Engineer: The surface this nanobody covers is a patch of loops, flanked by strand and helix residues, on an alphaproteobacterial Activator of Hsp90 ATPase homologue 1/2-like C-terminal domain-containing protein.

The target sequence is: MTDTTIRKSVFLAAPKSRVWEFLSKAELLGKWFHPAQHDLVQGEDYVLTSQKDGDRMCWGTVEKADPTDYMKWSFTVGPLNGAMTTVEWFLEDTAGGTRLSLAHSGLPEGSDGYGLVMALDKGWHGFLANLHDMD

The starting nanobody, numbered sequentially rather than by an antibody scheme, is: DVQLVESGGGLVQAGGSLRLSCAASGFTIYDYQMYWGRQAPGKGREWVSDILKGSDETYYASSVKGRFTISRDNAKNTLYLQMNNLKPEDTALYYCVKRTWTLPLEYTTVWGQGTQVTVSS

Modelled complex:
């Protein structure tokens, strides 16, 4: 684990199987985050694009997918210029739904990377709020 | 000041090839993320391919991977798109885009006017 990790959790009033679809199905991922060109499948590369102009926003590989439990992405964005980070998703059953947790690690350290880490933290907060507001 | 001028489009039969050029002025192409986008009639804009700033690392939309190749010539300040094995669904206005990231995670874009590619069956 690197020294800098963004961690988020959100409670969703849906079973893990439904929450998994919102992480893995291209159409559903696009409803709260960014559209994908195809469903996210273990071992395959993925590209997430902008709904407004079709631009490439985020990309990487689905490194691990344990349906309804866990997904791991290698993950980068334009300002990282190809340097890969790690995004991990954890799904846990709760009374009345699912706790979805995010750990985004491998982020740039030191003063040169600080602004990007803060921007990514704000971005994750906003996107997870969108997901929560969808029910 | 900043200009992007695309050329090389035209009418081609399915299976054919075209090479698009984007002549850039007002900035050094190597220092920016550059990409090709396209817009088919009645459809939204679609990202096709990009090349990372300061690097030869390239990426492709799944619909064109293995058929299209992006490159740049820094001496001529020109971006290229080699399109092989063209299909009717590749018919679109192709435009080149300069993307400038304004940290954190915000960006501005400059678009060229585009060059039309029409692929007949």
């Amino acid at each position: 684990m690197t020294d800098t990790t963004i961690r988020k959790s959100v409670f969703l009033a849906a079973p893990k199987s439904r929450v998994w679809e919102f992480l893995s199905k291209a159409e559903l991922l696009g409803k709260w985050f960014h559209p994908a060109q195809h469903d996210l499948v273990q071992g395959e590369d993925y590209v997430l694009t902008s709904q407004k102009d079709g631009d490439r926003m985020c990309w990487g590989t689905v490194e691990k997918a344990d349906p309804t439990d866990y997904m791991k992405w290698s993950f980068t964005v334009g300002p990282l210029n190809g340097a890969m980070t790690t995004v991990e998703w954890f799904l846990e059953d709760t009374a009345g739904g699912t706790r979805l947790s995010l750990a985004h690690s491998g982020l740039p350290e030191g003063s040169d990377g600080y602004g990007l880490v803060m921007a990514l933290d704000k971005g994750w907060h906003g996107f997870l709020a969108n997901l929560h507001d969808m029910d | 000041d900043v200009q992007l001028v695309e050329s090389g489009g035209g009418l081609v039969q399915a299976g054919g090839s075209l090479r698009l050029s984007c002549a850039a002025s007002g900035f050094t192409i190597y220092d920016y993320q550059m990409y090709w986008g396209r817009q088919a009639p009645g459809k939204g804009r679609e990202w096709v391919s990009d090349i990372l700033k300061g690097s030869d690392e390239t990426y492709y939309a799944s619909s064109v991977k293995g058929r299209f190749t992006i490159s740049r010539d820094n001496a001529k300040n020109t971006l290229y798109l080699q399109m092989n094995n063209l299909k009717p669904e590749d018919t679109a206005l192709y435009y080149c885009v300069k993307r400038t990231w304004t940290l954190p995670l915000e960006y501005t874009t400059v678009w060229g006017q585009g060059t039309q590619v029409t692929v007949s069956s």

Analyst: Every structure and binding outcome here is a computational prediction, not an assay result. Each mutant is compared with its parent, the best design so far.

Engineer: In the binder's CDR2, Asp50 forms a salt bridge with target Arg56, while Tyr59 lies against target Arg56 and Trp59 and hydrogen-bonds to the latter. Does Asp50→Gln + Tyr59→Trp make a better binder?

Analyst: No, a far worse one by prediction, with no reliable placement on the target. Losing the salt bridge may contribute, but the two mutations cannot be judged separately.

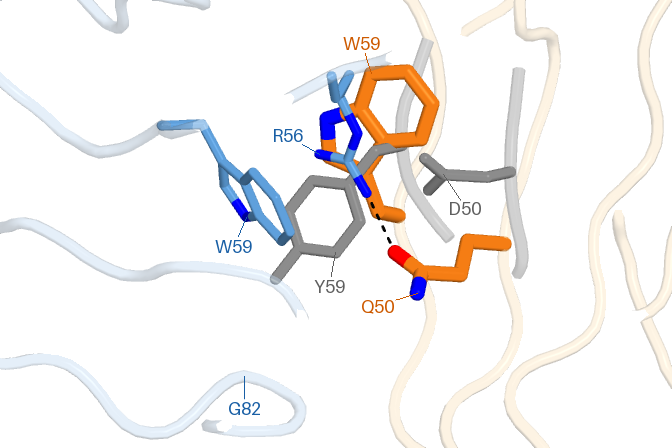
Asp50→Gln + Tyr59→Trp, with old side chains gray, new ones orange, and target Arg56, Trp59 and Gly82 blue. Each close-up shows one of several predicted models, with close polar atoms joined by dashes; a bond that most other predictions lack is treated as absent in the text.

Engineer: Is Asp50→Trp alone, replacing that same partner of target Arg56, an upgrade or a downgrade?

Analyst: A large predicted downgrade. No convincing complex emerges. The cause could be the missing negative charge, the bulk of the indole ring, or both.

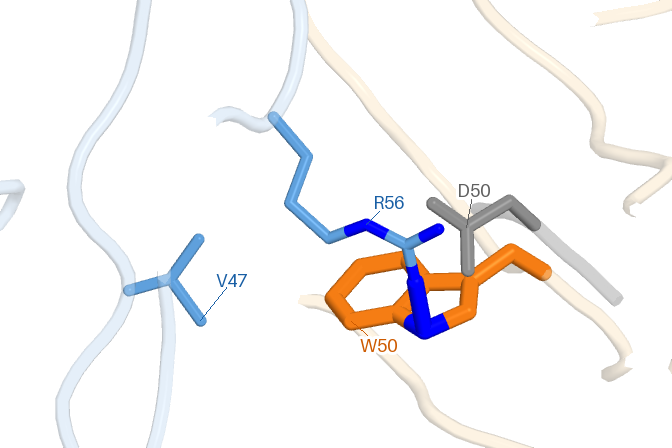
Asp50→Trp beside target Val47 and Arg56.

Engineer: Tyr35 in CDR1 rests on target Asp55 and hydrogen-bonds to it, while Thr109 in CDR3 only grazes it. Does Tyr35→Lys + Thr109→Arg bind more tightly or more loosely than the parent?

Analyst: More loosely, as modelled, and its position on the target is uncertain. Adding positive charges near an aspartate is apparently not enough, though either mutation could be responsible.

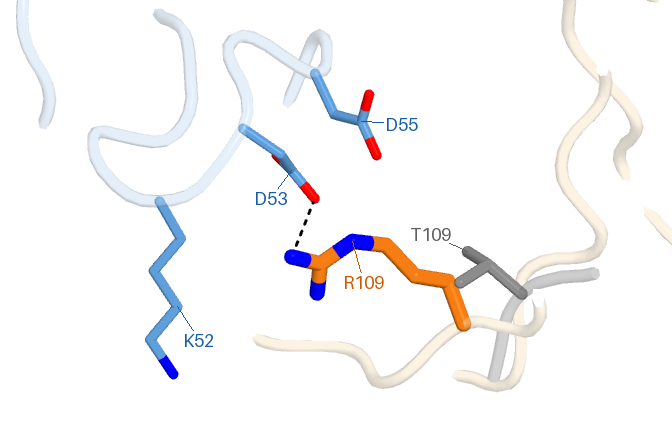
Thr109→Arg near target Lys52, Asp53 and Asp55.

Engineer: Trp101 in CDR3 sits against target Gly78 and Pro79. Would Trp101→Leu compromise the binder's hold?

Analyst: Yes, severely, the prediction says, leaving no dependable bound arrangement. A glycine-proline stretch offers backbone and a ring for a flat aromatic face to cover, and the smaller, branched leucine probably cannot do that job.

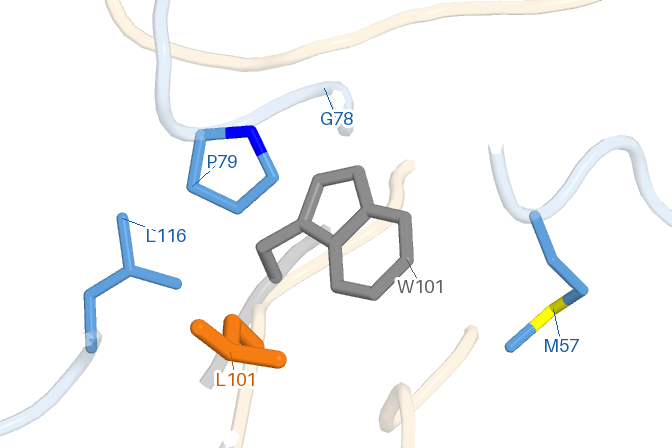
Trp101→Leu with target Met57, Gly78, Pro79 and Leu116.

Engineer: Binder Tyr59 touches target Arg56 and Trp59, with a hydrogen bond to the tryptophan. Does Tyr59→Glu improve on the parent?

Analyst: No, predicted binding is on a par. The glutamate still leans on target Arg56 but loses target Trp59, so the tyrosine seems replaceable. The parent stays as it is.

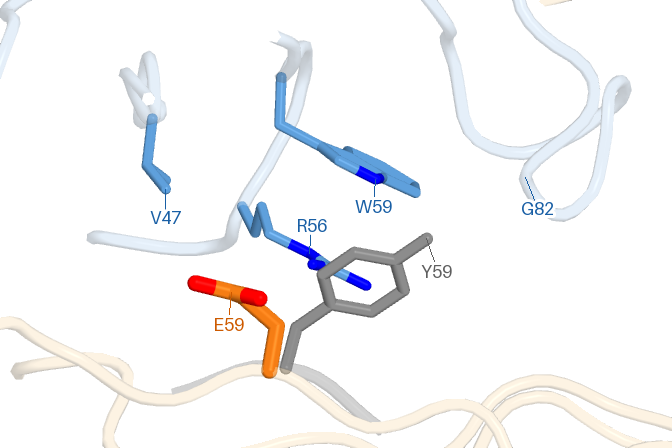
Tyr59→Glu among target Val47, Arg56, Trp59 and Gly82.

Engineer: Tyr107 in CDR3 hydrogen-bonds to target Asp53 and rests against target Met57. How does Tyr107→Trp look?

Analyst: Unremarkable, with computed binding about the same, so it is not kept. Tryptophan preserves both interactions and also reaches target Ser50, which suggests that extra ring surface buys little here.

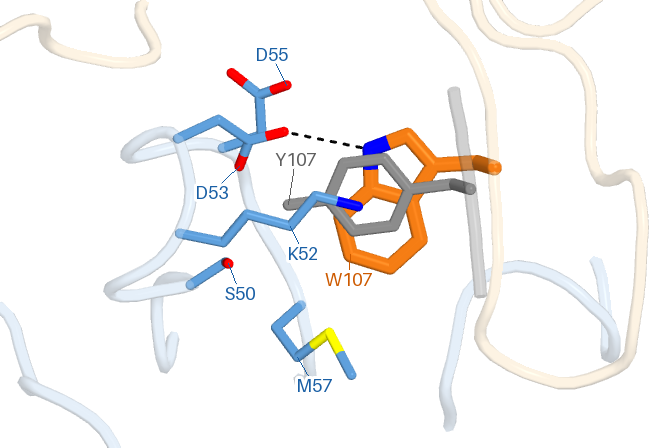
Tyr107→Trp with target Ser50, Asp53, Asp55 and Met57.

Engineer: Gln33 in CDR1 only brushes target Arg56. Does Gln33→Glu make a better binder?

Analyst: Yes, it is predicted to, and this mutant becomes the parent. Glu33 forms a salt bridge with target Arg56, joining binder Asp50. Glutamate is nearly the same shape as glutamine, so charge is the likely reason. It seems to outweigh the packing that binder Tyr35 and Arg99 lose against target Asp55.

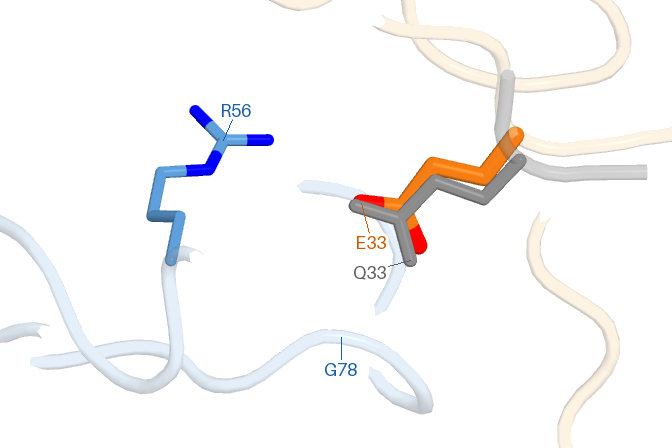
Gln33→Glu beside target Arg56 and Gly78.

Engineer: In this parent, binder Trp101 still covers target Gly78 and Pro79. Is Trp101→Leu an upgrade or a downgrade here?

Analyst: Again a steep downgrade in the prediction, without a credible docked structure. The added salt bridge apparently cannot make up for losing the aromatic ring.

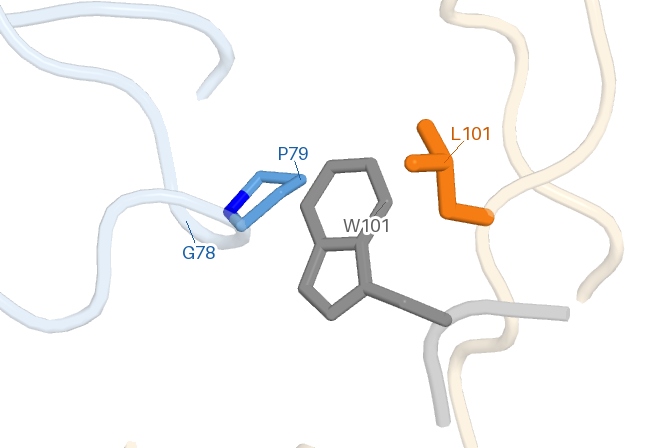
Trp101→Leu against target Gly78 and Pro79.

Engineer: Lys53 in CDR2 touches target Asn81 and shares a backbone hydrogen bond with it. Binder Tyr59 still meets target Arg56 and Trp59. Is Lys53→Leu + Tyr59→Asp tighter or looser?

Analyst: Far looser, as computed, with no trustworthy contacts to inspect. Glutamate is tolerated at binder position 59 in the starting design, but aspartate is shorter and the parent differs, so the loss cannot be pinned on Lys53→Leu.

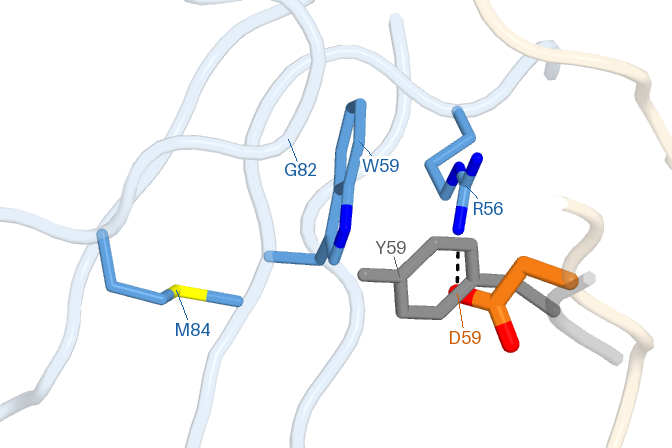
Tyr59→Asp with target Arg56, Trp59, Gly82 and Met84.

Engineer: Binder Tyr107 now hydrogen-bonds to target Asp55 and lies against both it and target Met57. Would Tyr107→His compromise the hold?

Analyst: Yes, the hold is expected to weaken. Histidine keeps those contacts and adds a hydrogen bond to target Asp53, so the local picture does not explain it. Elsewhere, binder Tyr35 trades its hydrogen bond to target Asp55 for packing, and binder Arg99 and Pro104 gain contacts. However, binder Glu33 and Lys65 lose their salt bridges to target Arg56 and Asp45, which may be the greater cost.

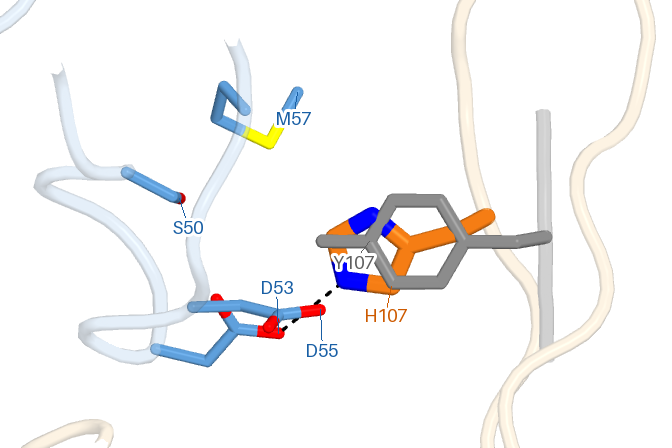
Tyr107→His among target Ser50, Asp53, Asp55 and Met57.

Engineer: Glu57 in CDR2 hardly reaches target Gly82, and binder Tyr59 retains its contacts with target Arg56 and Trp59. Does Glu57→Gln + Tyr59→Met improve binding?

Analyst: Yes, predicted binding improves, and both mutations pass into the parent. Gln57 still only skims target Gly82. Met59 lies against target Trp59, as binder Leu52 now does, while binder Lys65 loses its bridge to target Asp45. A better nonpolar fit around the tryptophan is plausible, but removing the glutamate's charge could also matter.

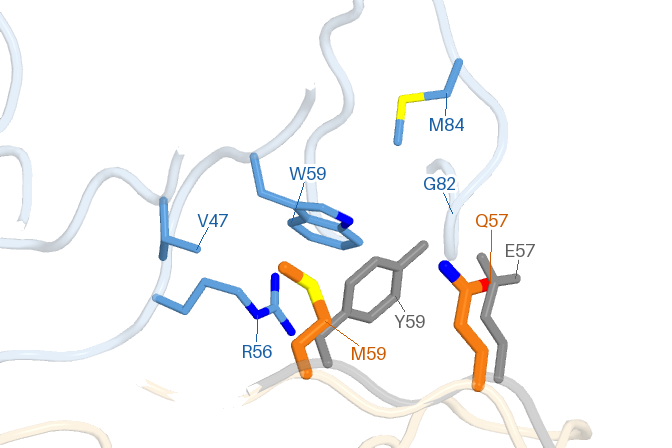
Glu57→Gln + Tyr59→Met near target Arg56, Trp59 and Gly82.

Engineer: Binder Tyr35 hydrogen-bonds to target Asp55. How does Tyr35→Arg look?

Analyst: Essentially unchanged in modelled binding, so tyrosine stays. Arginine gains a salt bridge to target Asp55 but brings its positive charge close to target Arg56. Binder Trp47 and Ser62 also lose backbone hydrogen bonds, and binder Leu52 leaves target Trp59. The gain and losses probably cancel.

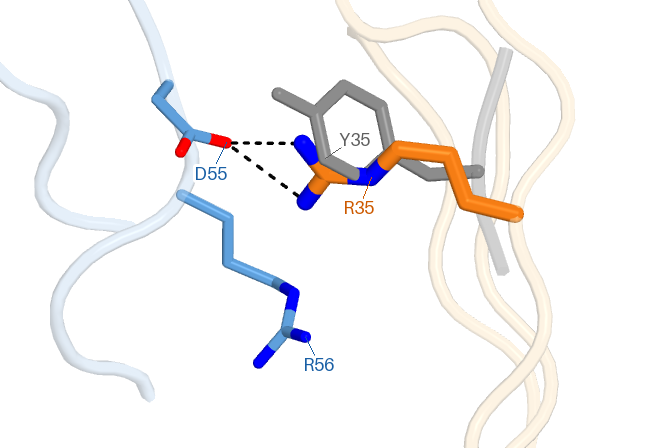
Tyr35→Arg beside target Asp55 and Arg56.

Engineer: Binder Lys53 engages target Asn81, and binder Trp101 covers target Gly78 and Pro79. Does Lys53→Arg + Trp101→Leu make a better binder?

Analyst: No, a much worse one is predicted, with no settled binding mode. Trp101→Leu is damaging enough alone to account for this, so little can be inferred about the arginine.

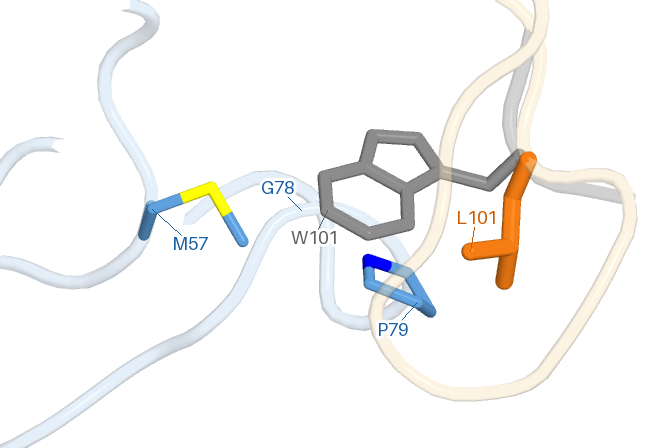
Trp101→Leu, with the mutant overlaid on the parent's pose, beside target Met57, Gly78 and Pro79.

Engineer: Here binder Tyr107 hydrogen-bonds to target Asp53 and Asp55 and rests on target Asp55 and Met57. Is Tyr107→Lys an upgrade or a downgrade?

Analyst: A predicted upgrade, and the new parent. Lysine forms salt bridges with both aspartates, although the ring's packing goes, as does a hydrogen bond from binder Arg99 to the backbone of target Arg56. This acidic loop seems to prefer a flexible, positively charged side chain to any of the rings tried.

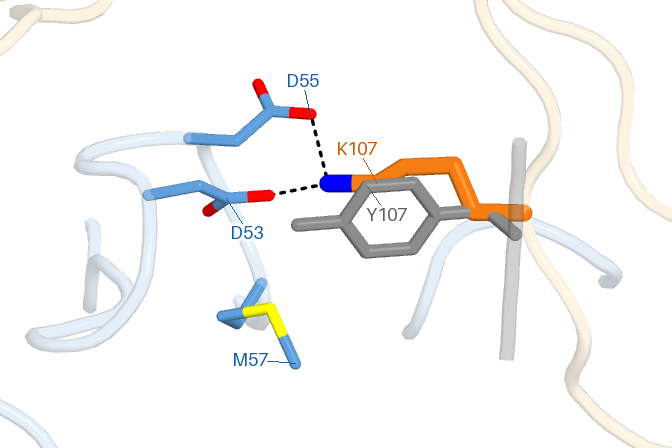
Tyr107→Lys with target Asp53, Asp55 and Met57.

Engineer: Arg99 in CDR3 forms a salt bridge with target Asp55 but sits near the like charge of target Arg56. Does Arg99→Leu bind more tightly or more loosely?

Analyst: More loosely, by prediction. Leucine finds no consistent contact, and packing is lost between binder Tyr35 and target Asp55 and between binder Pro104 and target Gly115. The salt bridge appears to be worth more than relief from the repulsion.

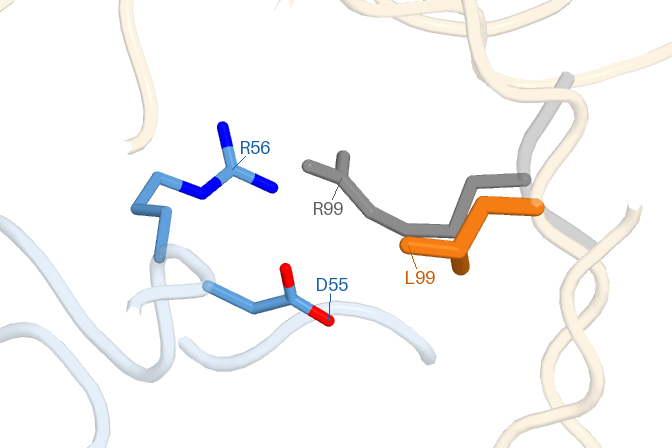
Arg99→Leu near target Asp55 and Arg56.

Engineer: Would Arg99→Glu, reversing the charge beside target Asp55 and Arg56, compromise the hold?

Analyst: Yes, the computed hold is far weaker, and no reliable complex forms. Glutamate could in principle pair with target Arg56, but it more likely turns attraction to target Asp55 into repulsion.

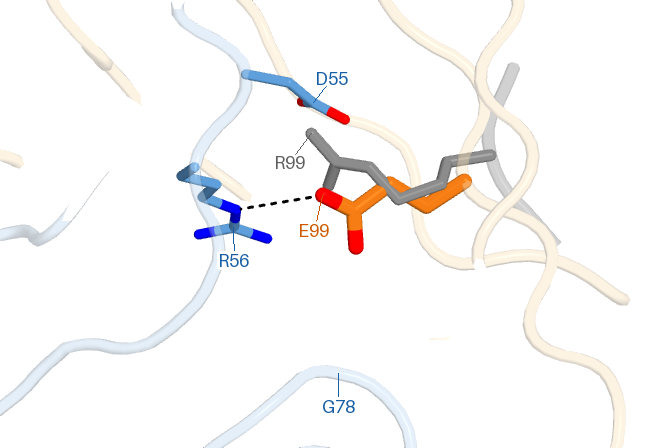
Arg99→Glu with target Asp55, Arg56 and Gly78.

Engineer: Binder Glu33 has its salt bridge to target Arg56. Does Glu33→Leu improve on the parent?

Analyst: No, predicted binding declines sharply, and the binder has no well-defined placement. Leucine cannot pair with the arginine and probably puts nonpolar bulk into a charged cluster.

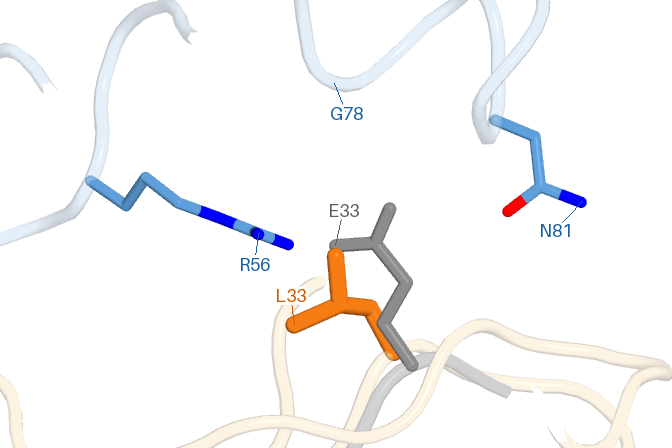
Glu33→Leu beside target Arg56, Gly78 and Asn81.

Engineer: Which design is best overall?

Analyst: The one carrying Gln33→Glu + Glu57→Gln + Tyr59→Met + Tyr107→Lys. Its predicted binding is far better than the starting design's, and its interface is modelled with confidence.

Its sequence is: DVQLVESGGGLVQAGGSLRLSCAASGFTIYDYEMYWGRQAPGKGREWVSDILKGSDQTMYASSVKGRFTISRDNAKNTLYLQMNNLKPEDTALYYCVKRTWTLPLEKTTVWGQGTQVTVSS

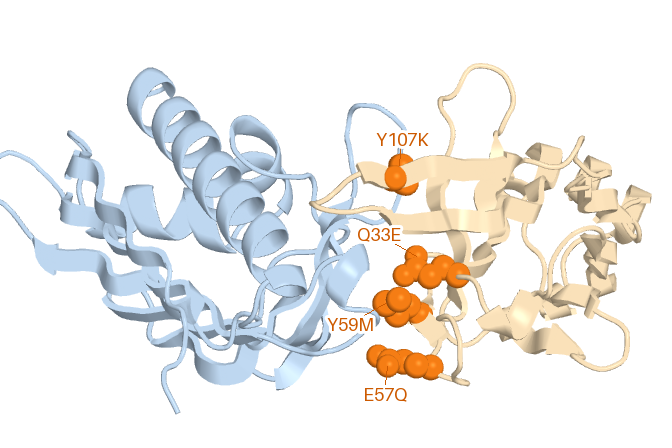
The whole final complex, with the target pale blue, the binder pale orange, and side chains that differ from the start as orange spheres.

Engineer: What does this target want from a binder?

Analyst: The predictions favor matching the charges of one target loop. That means acids at binder positions 33 and 50 for target Arg56, arginine at 99 for target Asp55, and lysine at 107 for target Asp53 and Asp55. They also favor the broad ring of binder Trp101 over target Gly78 and Pro79.

Binder position 59 allows some variety, with methionine against target Trp59 favored when paired with glutamine at binder position 57. Position 35 accepts tyrosine or arginine facing target Asp55. Binder Trp47, Leu52, Pro104 and Leu105 supply further packing, though no mutant tests them.

The predictions argue against nonpolar replacements at binder positions 33, 50 and 99, an acid at 99, leucine at 101 and histidine at 107. They favor added charge where it meets an opposite charge without also crowding a like one.